A tryptophan, the only one in the binding site, lies beside a stretch of nonpolar helical surface on the target, an HxlR-family transcriptional regulator from Actinomycetes. An 82-residue minibinder meets this site with three helices. Every structure and outcome here comes from computation, with no binding measured.

Target sequence: METIVESSGLPADAFSAKCPTRQVLDHIAGKWTVLVVDALLGGTMRYTDLSRRIEGVSQKMLTQTLRSLEADGFITRTVYPTIPPRVDYDLTALGRSLAEPITALRQWAENHINEVEQARSRARD

Starting binder: SNLSPENQQLAASFRQLLTVLAEIFQRRYENDKKNPKVDPEDVRFLKAQIDSLNEILAMNDEEVVRVFIEGFVPIFAELAQQ

Predicted structure:
Amino acid sequence: METIVESSGLPADAFSAKCPTRQVLDHIAGKWTVLVVDALLGGTMRYTDLSRRIEGVSQKMLTQTLRSLEADGFITRTVYPTIPPRVDYDLTALGRSLAEPITALRQWAENHINEVEQARSRARD
Amino acid sequence: SNLSPENQQLAASFRQLLTVLAEIFQRRYENDKKNPKVDPEDVRFLKAQIDSLNEILAMNDEEVVRVFIEGFVPIFAELAQQ
């Protein structure tokens, strides 16, 4: 059973669930990731600012999202030795470079998903 | 055949994304290969994926657009439901 990837000549396993590319895309394309990155395009934010800006995000999910973005080099976390400690988040240069194409590609996909799904249905066996 | 202006812009945006991902993966690769707690097989697998991203970037614009539509758009559809 062949996928549309084979009909195009593309490497079939480039986007498999085991591939690091797929794993990073799953994290980057996630709703909370996109919203965190979008919030940080406006500048440095504290944890509480992000929590208020992103309606509906749980503390657990926001913390996990921030840790994943930091691990991938997308954001920086700066701790100031105040009482209580202040923690600031900011996009790295690499993170800012990623936000622009992700926004453009996501918008394209959202605008064309029905047309893409119809074309994919015609391409399958 | 010739790509429409819209598809040319799509290819450019997707190439920009893949370039940034390759840079992220390269940075992670450099860190992980120095970390004794990281499985060496995971490091080798990451290097192979960097090479795969660069192979896609070497394709022409028509092929790059097909990679995006066939491989990347379904990921957004799956994740948008979360």

Binder helix 1 runs from that tryptophan, Trp108, past target Leu105 and Leu98 to Asp72. Helix 2 faces target Pro20 and Thr21, while helix 3 spans Leu25, Trp108 and Val116. Each step is compared with the reference, the best design so far, which is initially the starting binder. All substitutions are in the binder.

Step 1 combines Phe25→Lys in helix 1 with Gln49→Phe in helix 2, replacing residues that touch target Val24 and Pro20, respectively. The variant ranks far lower and cannot be placed reliably on the target. Either a buried charge or added bulk could be responsible.

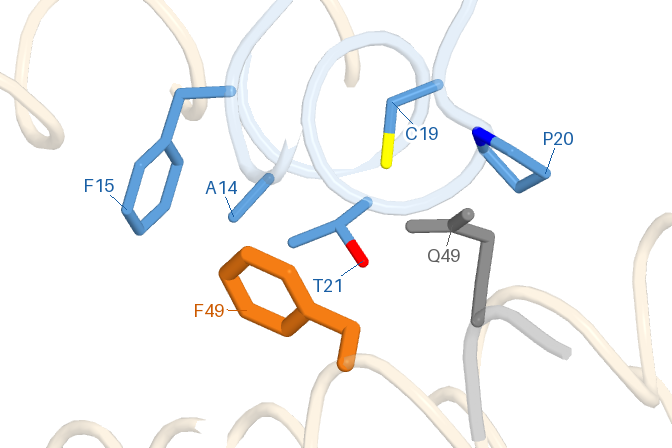
Gln49→Phe is overlaid on the reference, with the old side chain gray, the new one orange, and target residues including Pro20 and Thr21 blue. Here and below, any dashes link polar atoms that lie close in one sampled model; the discussion ignores those that don't recur across predictions.

Step 2 makes Leu10→Lys, where helix 1 rests against target Trp108. The result is inferior by the score. Lysine still reaches the tryptophan, but binder Ile69 loses contact with it. A charged tip probably suits this nonpolar cluster less well than leucine does.

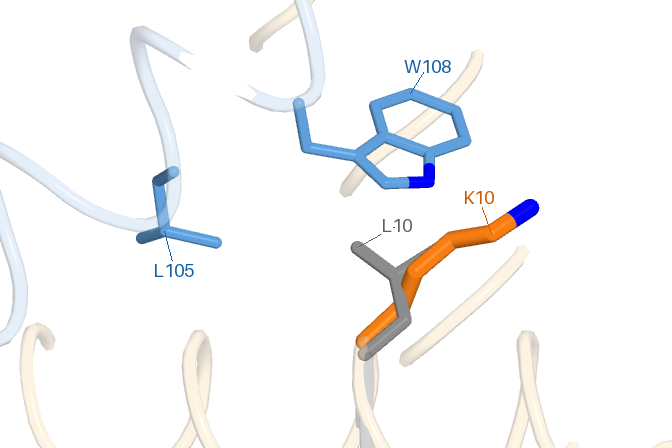
Leu10→Lys is shown with target Leu105 and Trp108.

In step 3, Gln49→Trp replaces the amide beside target Pro20 with a double ring. This is predicted to be severely damaging. No dependable arrangement of the complex emerges, perhaps because the ring cannot fit.

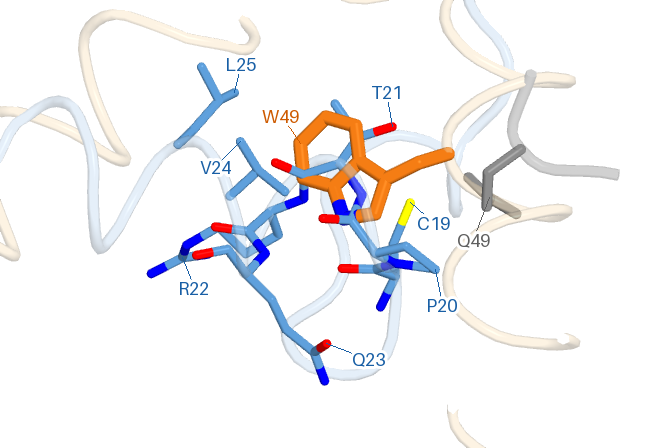
Gln49→Trp is overlaid near target Cys19 through Leu25.

Step 4 applies Gln49→Phe alone at the same contact with target Pro20. It ranks far lower, again with uncertain placement. This substitution is therefore enough to produce a drop like that of step 1, and the effect of Phe25→Lys remains unknown.

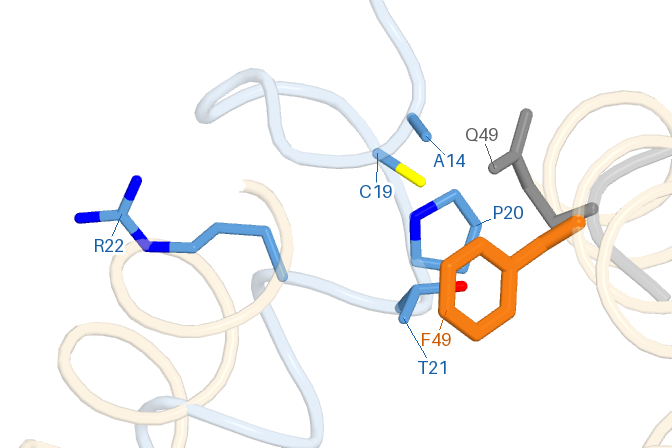
Gln49→Phe is overlaid beside target Pro20, Thr21 and Arg22.

Step 5, Phe45→Ile, removes a helix 2 ring that also leans on target Pro20. The ranking hardly moves, so the reference stays. Isoleucine only grazes target Gln23, to which binder Gln49 gains a hydrogen bond. The ring appears dispensable.

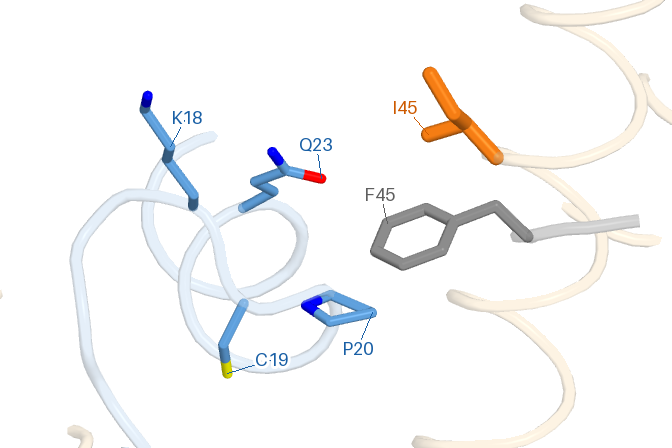
Phe45→Ile appears with target Pro20 and Gln23.

Step 6 pairs Gln16→Glu, at a helix 1 contact with target Pro101, with Gln49→Phe beside target Pro20. The pair is far inferior by the score and yields no trustworthy complex. Since Gln49→Phe does this alone, the glutamate cannot be judged.

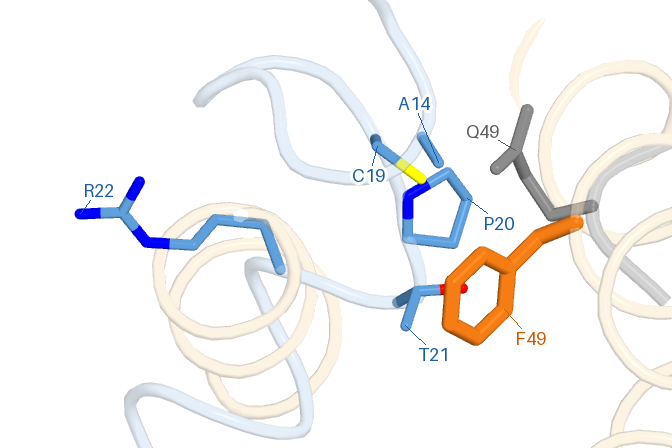
Gln49→Phe is overlaid near target Ala14, Cys19 and Pro20.

Step 7 brings Phe14→Tyr in helix 1 and Phe72→Met in helix 3, whose original rings meet target Leu105 and Leu25, respectively. Together they are predicted to be tolerated, without a gain, and are not kept. Each new side chain retains its partner, suggesting that similar nonpolar bulk suffices.

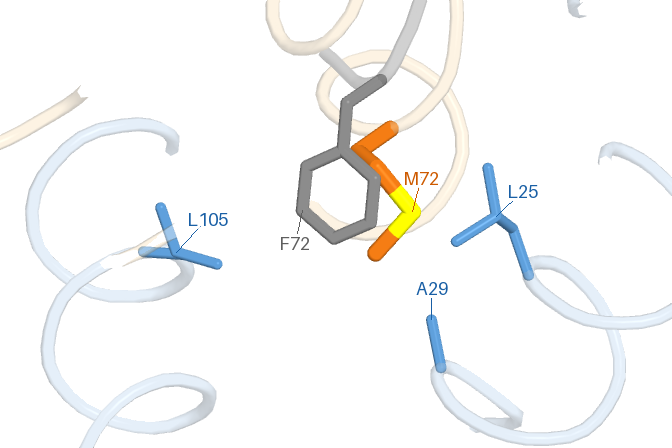
Phe72→Met is drawn with target Leu25, Ala29 and Leu105.

Step 8 alters helix 3 with Glu70→Tyr and Phe72→Arg, at contacts with target Ile4 and Leu25. The variant ranks about level with the reference and is set aside. The binder shifts, and Tyr70 hydrogen-bonds to target Ser8 and touches Phe15. Arg72 keeps target Leu25 and forms a salt bridge with Asp26, but repulsion from nearby target Arg22 may offset that attraction.

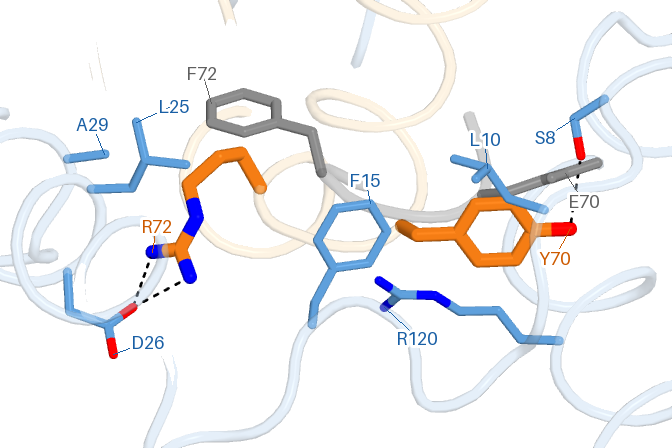
Glu70→Tyr and Phe72→Arg appear with target Ser8, Phe15, Leu25 and Asp26.

Further along helix 3, step 9 makes Phe76→Gln and Ala77→Trp. The phenylalanine lies against target Ala29 and Arg106, and the alanine against Ile113. The score is essentially unchanged, and neither substitution is retained. Both positions keep their partners, so this region seems accommodating, although opposing effects could be cancelling.

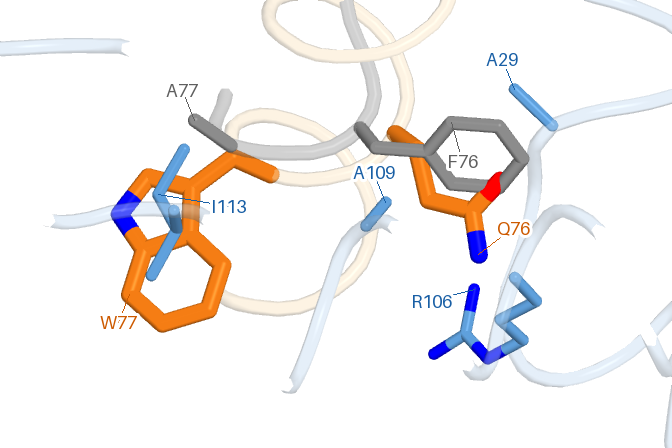
Phe76→Gln and Ala77→Trp are shown with target Ala29, Arg106 and Ile113.

Step 10 revisits the ring on target Pro20 with Phe45→Leu. The prediction is neutral, leaving the reference in place. Leucine just brushes target Gln23, while binder Ser52 picks up Pro20. As in step 5, an aromatic side chain seems unnecessary.

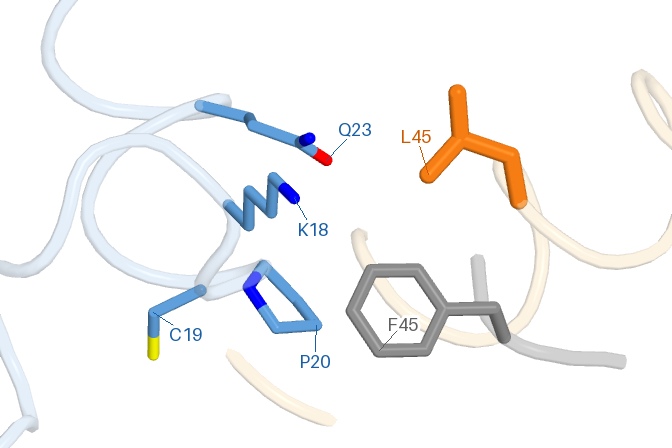
Phe45→Leu is drawn beside target Pro20 and Gln23.

Step 11, Leu17→Lys, changes a helix 1 residue nestled among target Leu98, Pro101 and Leu105. The design ranks far lower, and its position on the target becomes uncertain. The likely cost is stripping water from a charge that these nonpolar neighbours cannot stabilize.

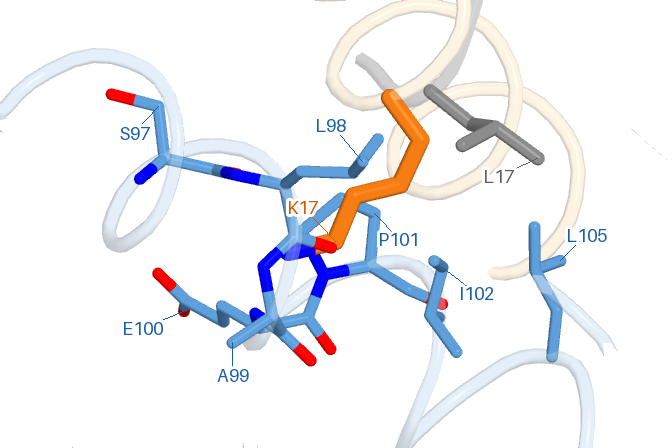
Leu17→Lys is overlaid among target Leu98, Pro101, Ile102 and Leu105.

Step 12 makes Glu70→Phe at the helix 3 contact with target Ile4. It is neither superior nor inferior by the score and is not adopted. The ring reaches target Phe15 and Arg120, but the binder shifts and gives up contacts elsewhere, which may balance the gain.

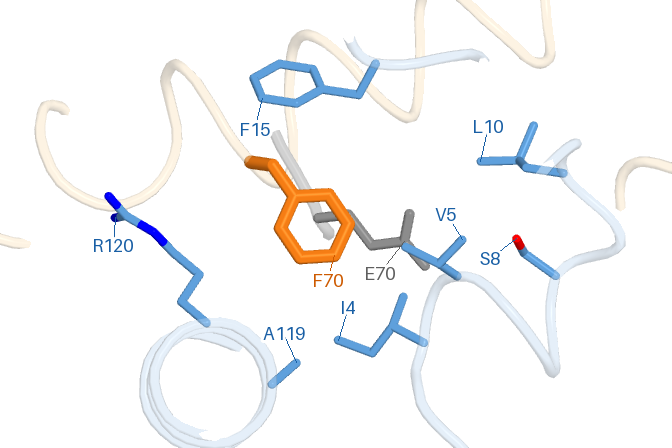
Glu70→Phe appears with target Ile4, Phe15 and Arg120.

Step 13 joins Leu10→Lys with Ile69→Phe in helix 3. Both original residues touch target Trp108, and the isoleucine also meets Val116. The combination is predicted to be damaging. Lys10 stays against the tryptophan, whereas Phe69 finds no consistent partner. The lysine already ranks lower alone, so the phenylalanine's share is unclear.

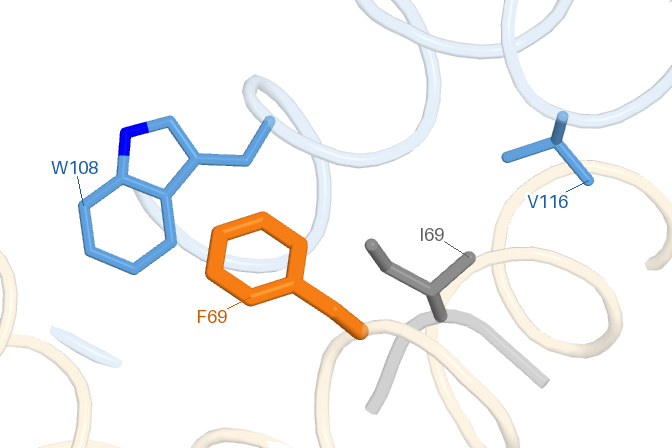
Ile69→Phe is shown with target Trp108 and Val116.

In step 14, Arg28→Met replaces the helix 1 residue that forms a salt bridge with target Asp72. The variant ranks higher and becomes the reference. Methionine has no lasting contact with the target, but binder Leu21 and Ile24 now reach target Leu98, and Ile24 leaves target Phe74. The helix may settle more comfortably, though the contacts do not clearly explain the gain.

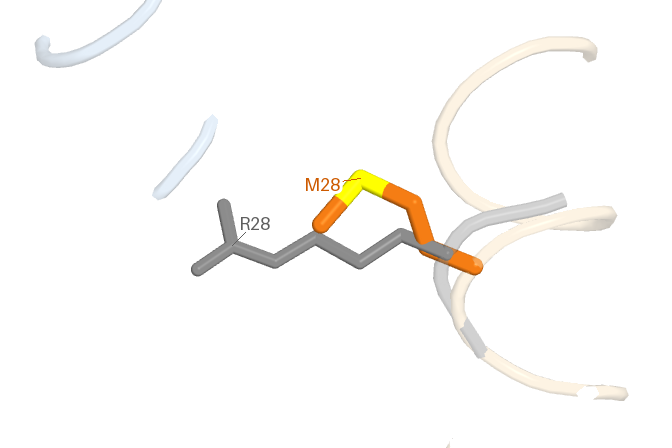
Arg28→Met is shown with the earlier binder superimposed and no target residue close enough to draw.

Step 15 adds Gln49→Leu to this reference, in which the glutamine lies against target Cys19, Pro20 and Thr21 and hydrogen-bonds to Thr21 and the Ala14 backbone. The result is far inferior by the score, with no reliable placement. Leucine is close to glutamine in size, so bulk alone is an unlikely explanation. Leucine, phenylalanine and tryptophan all lack the amide, which probably satisfies polar groups on this part of the target.

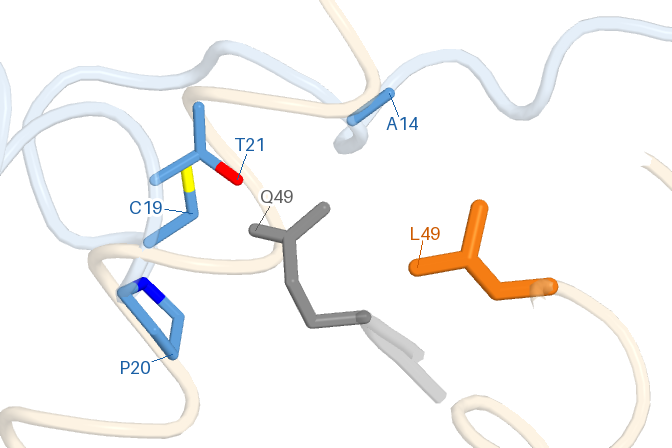
Gln49→Leu is overlaid near target Ala14, Cys19, Pro20 and Thr21.

Step 16 combines Ile24→Ala with the reversal Met28→Arg, both in helix 1. The isoleucine touches target Leu94 and Leu98, while the methionine has no regular partner. The pair is predicted to be advantageous and is carried forward. The binder shifts, bringing Ala24 against target Phe74 and Leu94, while Arg28 touches target Ala71 and regains its salt bridge with Asp72. A smaller side chain at position 24 plausibly lets the helix sit closer.

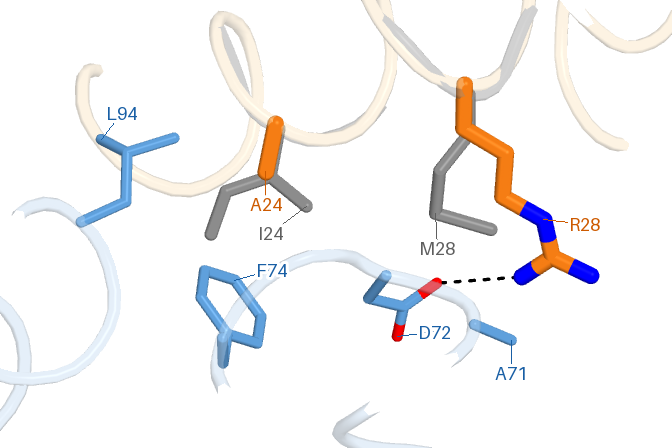
Ile24→Ala and Met28→Arg appear, with the earlier binder superimposed, beside target Ala71, Asp72, Phe74 and Leu94.

The best design overall is that of step 16: SNLSPENQQLAASFRQLLTVLAEAFQRRYENDKKNPKVDPEDVRFLKAQIDSLNEILAMNDEEVVRVFIEGFVPIFAELAQQ

It ranks far higher than the starting binder, and its interface is modelled with confidence. Because Arg28 is restored, Ile24→Ala is the only difference between the two, so that comparison isolates its predicted benefit.

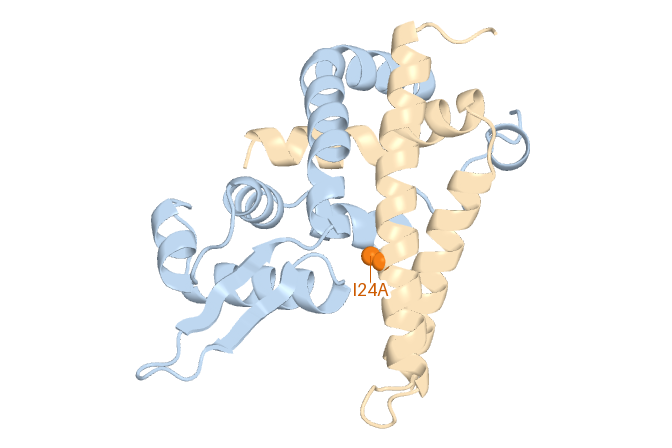
The whole final complex shows the target in pale blue, the binder in pale orange and the Ile24→Ala side chain as orange spheres.

Against this target, the predictions favor a nonpolar face on binder helix 1, with leucine at position 10 against target Trp108, leucine at 17 beside target Pro101 and Leu105, and a small alanine at 24 against target Phe74 and Leu94. Binder Arg28 can pair with target Asp72, although methionine ranks higher when position 24 is isoleucine. On helix 2 they strongly favor the polar Gln49 near target Pro20 and Thr21.

Helix 3 supplies broad nonpolar contact, including binder Phe68, Ile69 and Val73 around target Trp108. Binder positions 14, 45, 70, 72, 76 and 77 accept the substitutions tried, several only as pairs, without a predicted gain. The choices to avoid, by these predictions, are lysine at 10 or 17, a hydrophobic replacement at 49, and the bulk of isoleucine at 24.